The target is a toxin from Plesiomonas, or possibly one domain of it, and the binder is a 73-residue minibinder.

Target sequence: MPTQTAFPARLSPITEWQIVLTQLLKTHYGLALNDTPFSDEQAIRTSIHAGLTLSEALNSFVDKYNLQRIDQVAFYCDPTPYISAYDIQRARRITGLAAIH

Starting design: QNAFFRYFKGNLAYAKAYFIKNFRGKEEAEAEELLQEFLKHFSPKKAKALKKMYERMKKNMKIARKIRAEKAQ

Structure prediction before any mutation:
């Protein structure tokens, strides 16, 4: 049961994307939302309407610009540059959106 | 200043978190100087990891500046 406000029980898909993308970009790439096209709500809306998941949209951006992960510089030196399902799950947990898919 | 960096000695995760938090507001020369101060206090293995993270952050930020410039038109 979410403990959130008396307004709609869930956030809009666009707002959820903004919150989760902000967390993912900061943690894994050292970027802010405003460093990416996703600062524009229309870019998020277009991605959702095209049927992309958040991970697909972000990974497409990562791939297009050849971004580098900053948080996986351990002994296994060639991690994928992409966001995994675990990364998404963790970001939703950290931001309080785990109960809201 | 030296006590500050000794606090981070042997704690790569704290140094990484500090850089992520503070990198965006620094000039490149200032960020480079800060990195070199951290490197003095880390083992070679940890210093290599921090340098790799820093270079990746620099690359990502250069890309971000290009994207922002494209959006500004």
């Amino acid at each position: 049961m979410p403990t959130q406000t008396a307004f709609p029980a869930r956030l809009s898909p666009i707002t959820e994307w903004q919150i989760v993308l902000t967390q993912l970009l900061k943690t894994h790439y050292g970027l802010a939302l405003n460093d990416t096209p996703f600062s524009d709500e229309q870019a998020i809306r277009t991605s959702i309407h095209a049927g992309l998941t958040l991970s697909e949209a972000l990974n497409s951006f990562v791939d297009k610009y050849n971004l580098q992960r900053i948080d996986q510089v351990a002994f296994y030196c060639d991690p994928t540059p992409y966001i995994s399902a675990y990364d998404i799950q963790r970001a939703r947990r950290i931001t309080g959106l785990a109960a809201i898919h | 200043q030296n006590a500050f960096f000794r606090y981070f000695k042997g704690n790569l995760a704290y140094a990484k978190a500090y850089f992520i938090k503070n990198f965006r507001g620094k000039e490149e020369a200032e960020a480079e100087e800060l990195l070199q101060e951290f490197l003095k206090h880390f083992s070679p293995k940890k210093a290599k990891a921090l340098k790799k993270m820093y270079e990746r952050m620099k690359k990502n930020m250069k890309i971000a500046r290009k994207i922002r410039a494209e959006k500004a038109q």

The binder lays its fourth helix across the target. Along it, K45, K52, M53 and M57 meet the target loop carrying I70, V73 and F75, while R56 and N60 hydrogen-bond to the target backbone. Further on, I63 and I67 rest against a patch formed by the target's P37, F61, Y65 and L67, and K71 bonds to the target's S39. The binder's R68 and, from helix 2, R24 form salt bridges with the target's D35.

All structures here are computer predictions, and every effect on binding is estimated from them rather than measured. Replacements are always in the binder, and each mutant is built on and compared with the best design so far.

## Position 64

What does A64D do? It is expected to reduce affinity. The original alanine sits against the target's D35, so an aspartate would probably bring two negative charges together. That remains an inference, because the mutant has no reliably modelled pose.

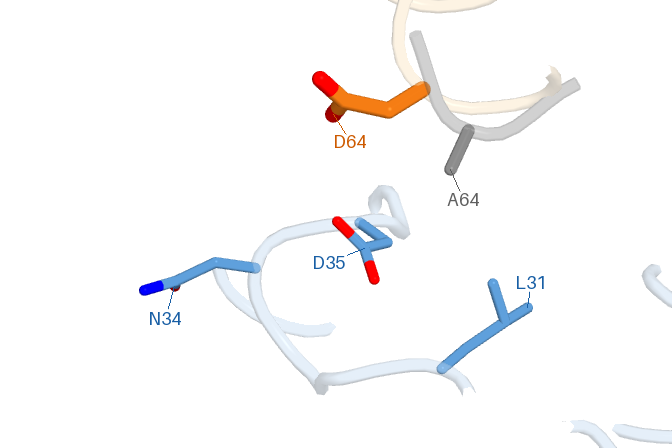
A64D near the target's L31, N34 and D35, with the old side chain gray, the new one orange and target residues blue. Dashes in these pictures mark polar contacts in a single prediction; some don't hold up in repeat predictions, and the text doesn't count them.

## Positions 24, 63 and 68

How does R24V+I63W+R68Q fare? It comes out behind in the prediction, and its placement on the target is uncertain. Both arginines that paired with the target's D35 are gone, and a bulky tryptophan replaces the isoleucine beside the target's Y65 and L67. Lost charge pairing or crowding could each be responsible.

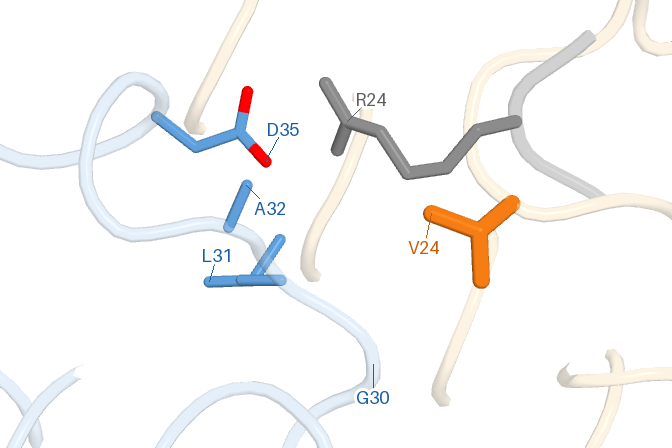
R24V, laid onto the earlier design's pose, near the target's G30, L31, A32 and D35.

## Positions 24 and 63

Does R24Y+I63Q change the picture? Predicted affinity stays about level, and the mutant is not kept. Tyrosine gives up the salt bridge but hydrogen-bonds to the target's D35 and leans on its L31 and A32. Glutamine still touches the target's Y65 and L67. Both positions seem to accept substitutes that keep the same partners.

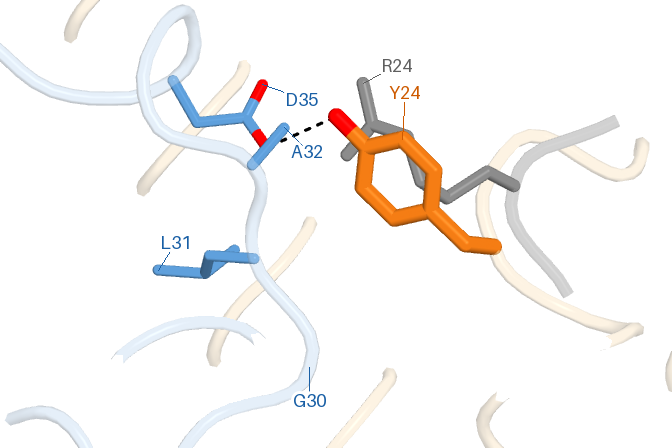
R24Y beside the target's L31, A32 and D35.

## Positions 16 and 27

What follows from K16M+E27D? The pair is expected to enhance affinity and is carried forward. In helix 2, lysine only grazed the target's V73, whereas methionine settles against both V73 and D71. The binder's M53 also reaches that valine, and its R56 gains a bond to the target's Q72 backbone. A flexible, nonpolar chain plausibly suits this spot, though the loop replacement E27D may contribute without any lasting contact.

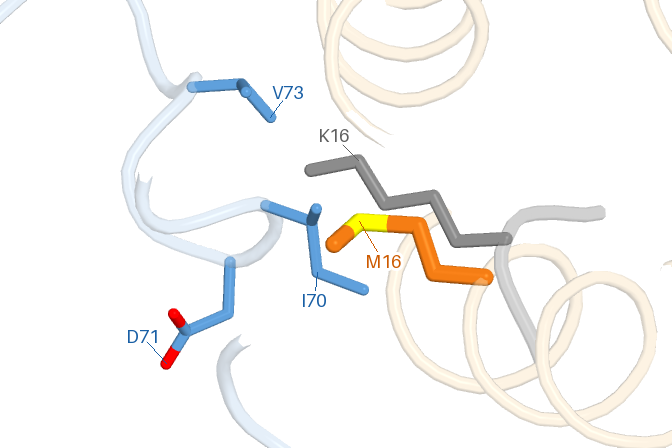
K16M with the target's I70, D71 and V73.

## Positions 49 and 56

Where does A49L+R56M land? Behind the best design so far, according to the prediction. Position 49 trades the target's V73 for A74. Methionine at 56 still touches the target's Q68 and V73, but its side chain cannot make arginine's hydrogen bonds to the backbone of R69 and Q72. The binder's K45 and K59 lose contacts too. The missing bonds are a likely cost, although the larger residue at 49 may also matter.

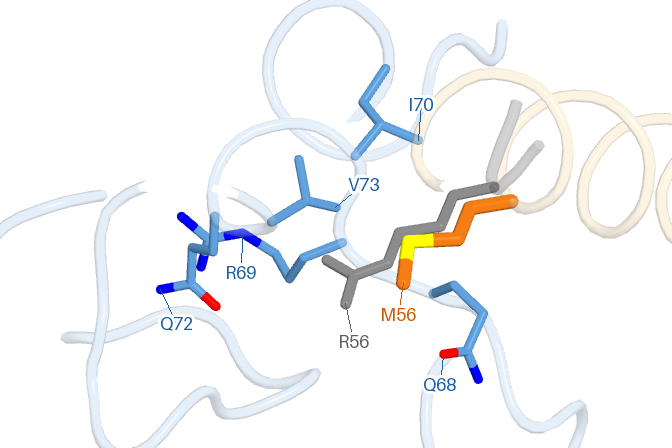
R56M with the target's Q68, R69, Q72 and V73.

## Positions 49 and 71

What about A49V+K71R? This mutant is expected to reduce affinity. Valine, like leucine, shifts position 49 from the target's V73 to A74. Lysine at 71 bonded to the target's S39 and the backbone of N34 and T36, while arginine here merely rests on P37. The binder's R56 also loses its bond to the target's Q72. Either replacement could account for the decline.

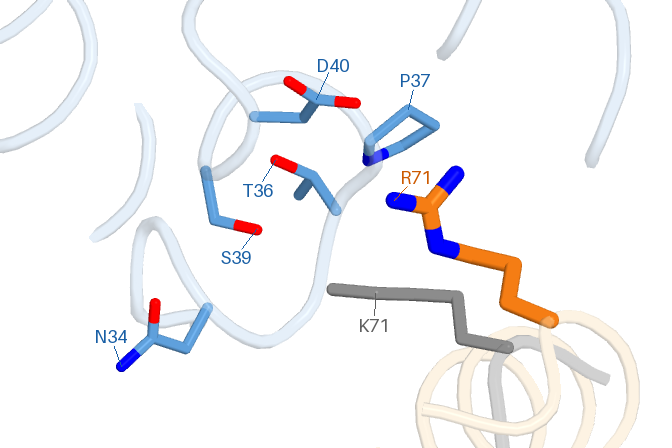
K71R near the target's N34, T36, P37 and S39.

## Positions 52 and 67

How does K52P+I67V compare? The prediction is roughly a tie, so neither replacement is adopted. Proline, usually awkward within a helix, keeps little of lysine's contact with the target's V73. Valine at 67 holds on to the target's F61 and Y65 and adds D35 and T36. Gains and losses across the interface may cancel.

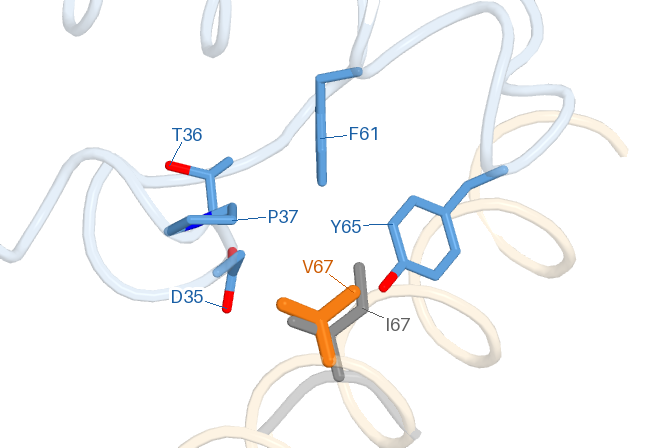
I67V among the target's D35, T36, F61 and Y65.

## Positions 57 and 71

What happens with M57F+K71R? Expected affinity hardly moves, and the best design so far stands. Position 57 exchanges the target's I70 for G30, and the binder's I20 also leaves I70. This time arginine at 71 preserves the bonds to the target's S39 and T36 backbone. Arginine can therefore fit here, which casts some suspicion on A49V in the earlier pairing.

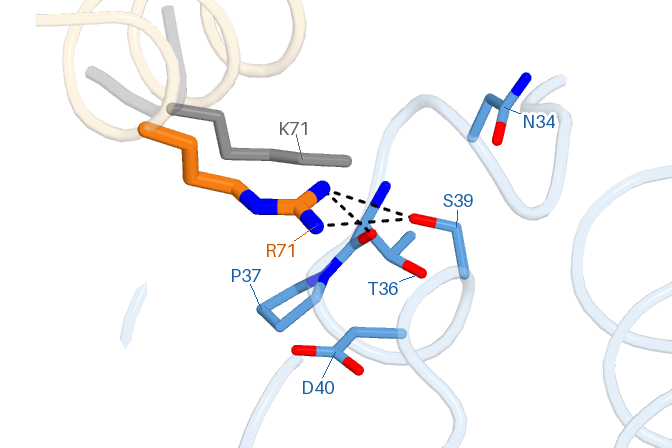
K71R with the target's T36, P37 and S39.

## Positions 20 and 64

Does I20V+A64M make a difference? Very little in the prediction, and it is set aside. Methionine at 64 reaches beyond the target's D35 to L31, T36, F61 and L67. However, the shorter valine at 20 gives up the target's K26 and I70 for G30, and the binder's M57 loses I70 as well. The room at 64 suggests that aspartate's trouble was its charge rather than its size.

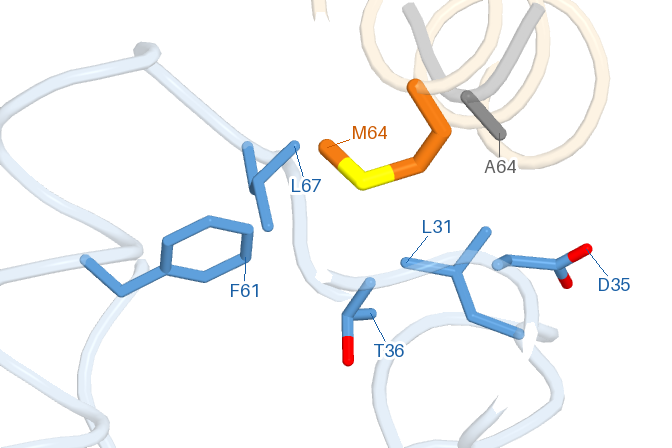
A64M among the target's L31, D35, T36, F61 and L67.

## Position 53

What does M53F do alone? It comes out ahead in the prediction and is retained. Methionine touched the target's I70 and V73, while phenylalanine in this model concentrates on I70. The binder's M57 gains the target's G30, and its K71 adds a bond to the target's N34. A broad, rigid ring probably covers the hydrophobic isoleucine better than a flexible chain does.

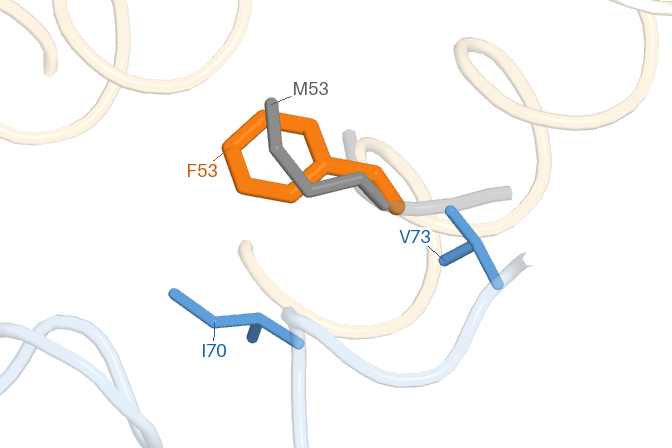
M53F beside the target's I70 and V73.

## Positions 16, 49 and 56

How does M16Y+A49R+R56H turn out? Affinity is expected to fall. Tyrosine loses methionine's contact with the target's D71 and finds no stable partner. Arginine at 49 leaves the target's V73 for F75. Histidine at 56 keeps the bond to the target's R69 backbone but loses Q72 and I70, perhaps because it is shorter than arginine. The blame cannot be divided among the three.

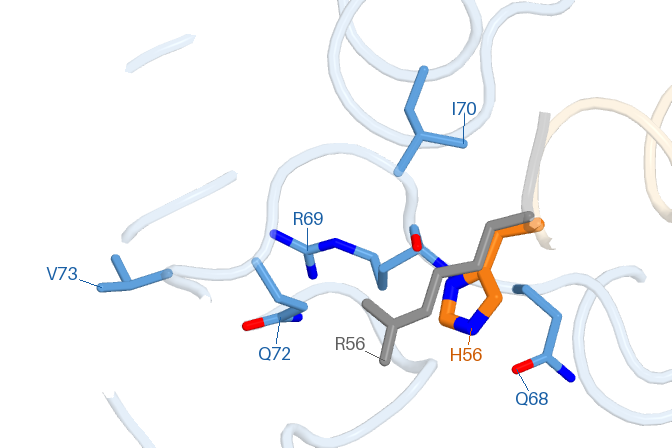
R56H with the target's Q68, R69, I70 and Q72.

## Positions 12 and 16

And L12H+M16F? It comes out far behind in the prediction, with no trustworthy bound arrangement. Leucine only brushed the target's V73, and methionine lay against its D71. Two rings may fit poorly here or disturb the binder's own packing, but no modelled contacts can settle this.

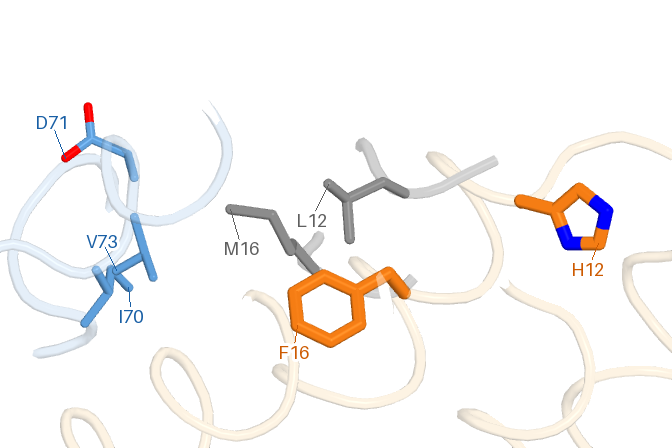
M16F and L12H near the target's I70, D71 and V73.

## Position 30

What is the effect of E30K? The charge reversal is expected to reduce affinity. Neither side chain at this helix 3 position maintains contact with the target. The binder's M57 does slip off the target's I70, but the contacts do not explain why.

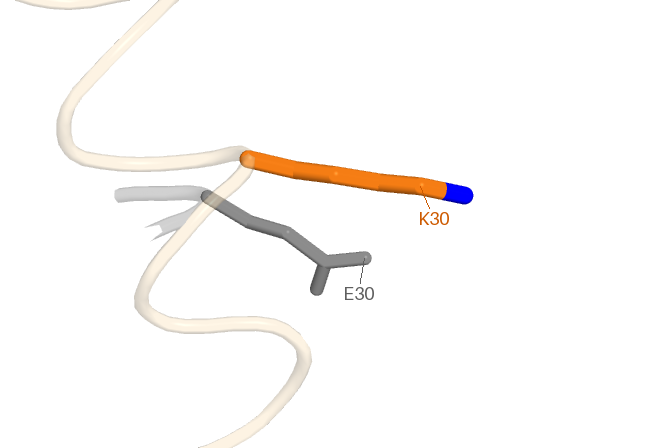
E30K, with no target residue close enough to be drawn.

## Positions 16 and 71

Where does M16R+K71Q stand? A large loss of affinity is predicted. Arginine at 16 lets go of the target's D71 and only skims I70 and V73. Glutamine at 71 keeps the bond to the target's T36 backbone but loses N34 and S39. The binder's A49 and M57 also lose their hold on the target's V73 and I70. Weakening both ends of the interface together may explain the size of the drop.

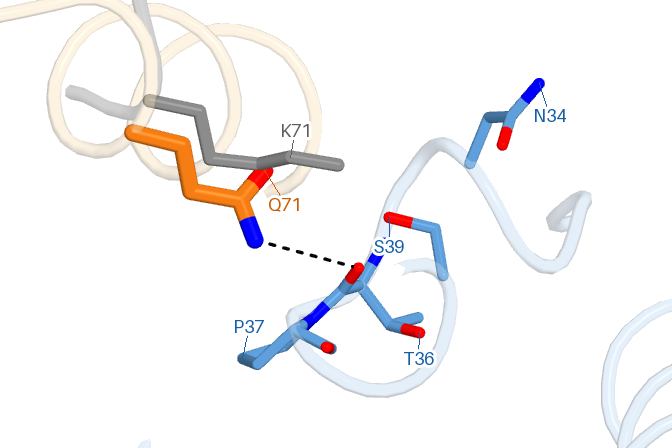
K71Q near the target's N34, T36 and S39.

## Positions 26 and 59

What comes of K26M+K59V? The mutant comes out ahead in the prediction, and both replacements stay. The binder's loop position 26 has no persistent target contact before or after. Valine at 59 still rests on the target's Q68 but lacks lysine's bond to the N66 backbone, while the binder's R68 gains the target's N34. These small changes do not clearly explain the improvement.

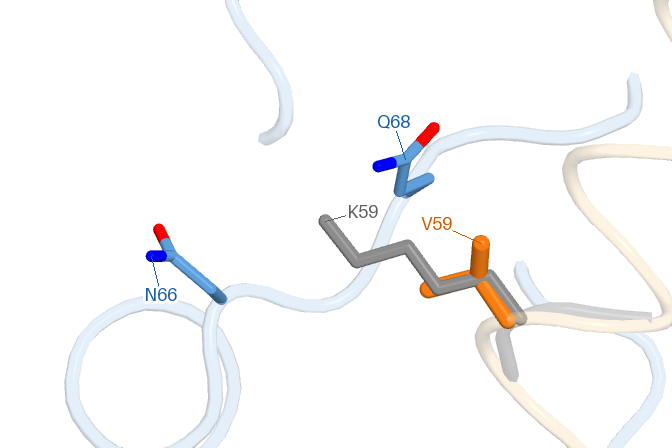
K59V beside the target's N66 and Q68.

## Positions 21, 23 and 41

How does K21E+F23M+H41Q perform? It is expected to enhance affinity and becomes the best design so far. Lysine at 21 had no regular partner, but glutamate forms a salt bridge with the target's K26. Positions 23 and 41 remain without lasting target contacts. The new charge pair is the most visible explanation, though it is not tested alone.

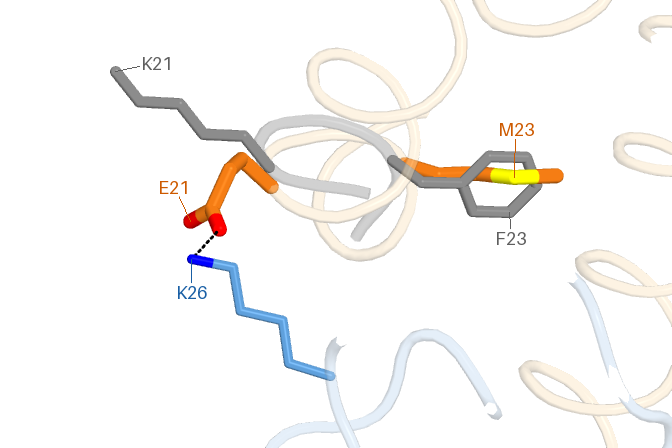
K21E and F23M, shown with the target's K26.

## What the target wants

The best design overall carries K16M+K21E+F23M+K26M+E27D+H41Q+M53F+K59V. It comes out far ahead of the start in the prediction, with a confidently modelled interface.

Final design: QNAFFRYFKGNLAYAMAYFIENMRGMDEAEAEELLQEFLKQFSPKKAKALKKFYERMKVNMKIARKIRAEKAQ

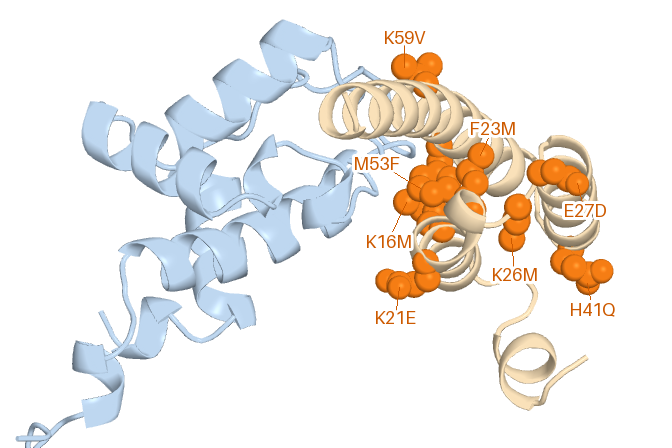
The whole final complex, with the target pale blue, the binder pale orange and side chains that differ from the start as orange spheres.

The predictions favor nonpolar cover over two target patches. Around the target's I70 and V73, the binder uses I20, A49, F53 and M57, and phenylalanine at 53 is the one gain shown in isolation. Nearby, methionine is the favored residue at binder position 16, although it is not a main contact in the final model. Against the target's F61, Y65 and L67, the binder's I63 and I67 supply medium-sized side chains, with glutamine and valine, respectively, appearing tolerable.

Polar partners complete the modelled interface. The binder's R56 bonds to the target's R69 backbone and, in the final model, pairs with D78. The binder's N60 bonds to the backbone of the target's Y29 and Q68, and a long, positive side chain at binder position 71 serves the target's N34, T36 and S39. Opposite charges face each other, with binder R24 and R68 at the target's D35 and binder E21 at the target's K26.

The predictions disfavor aspartate at binder position 64 and lysine at 30. With less certainty, since these changes came in combinations, they also argue against enlarging A49, replacing R56, putting a ring or arginine at 16, using glutamine at 71, or removing both arginines beside the target's D35.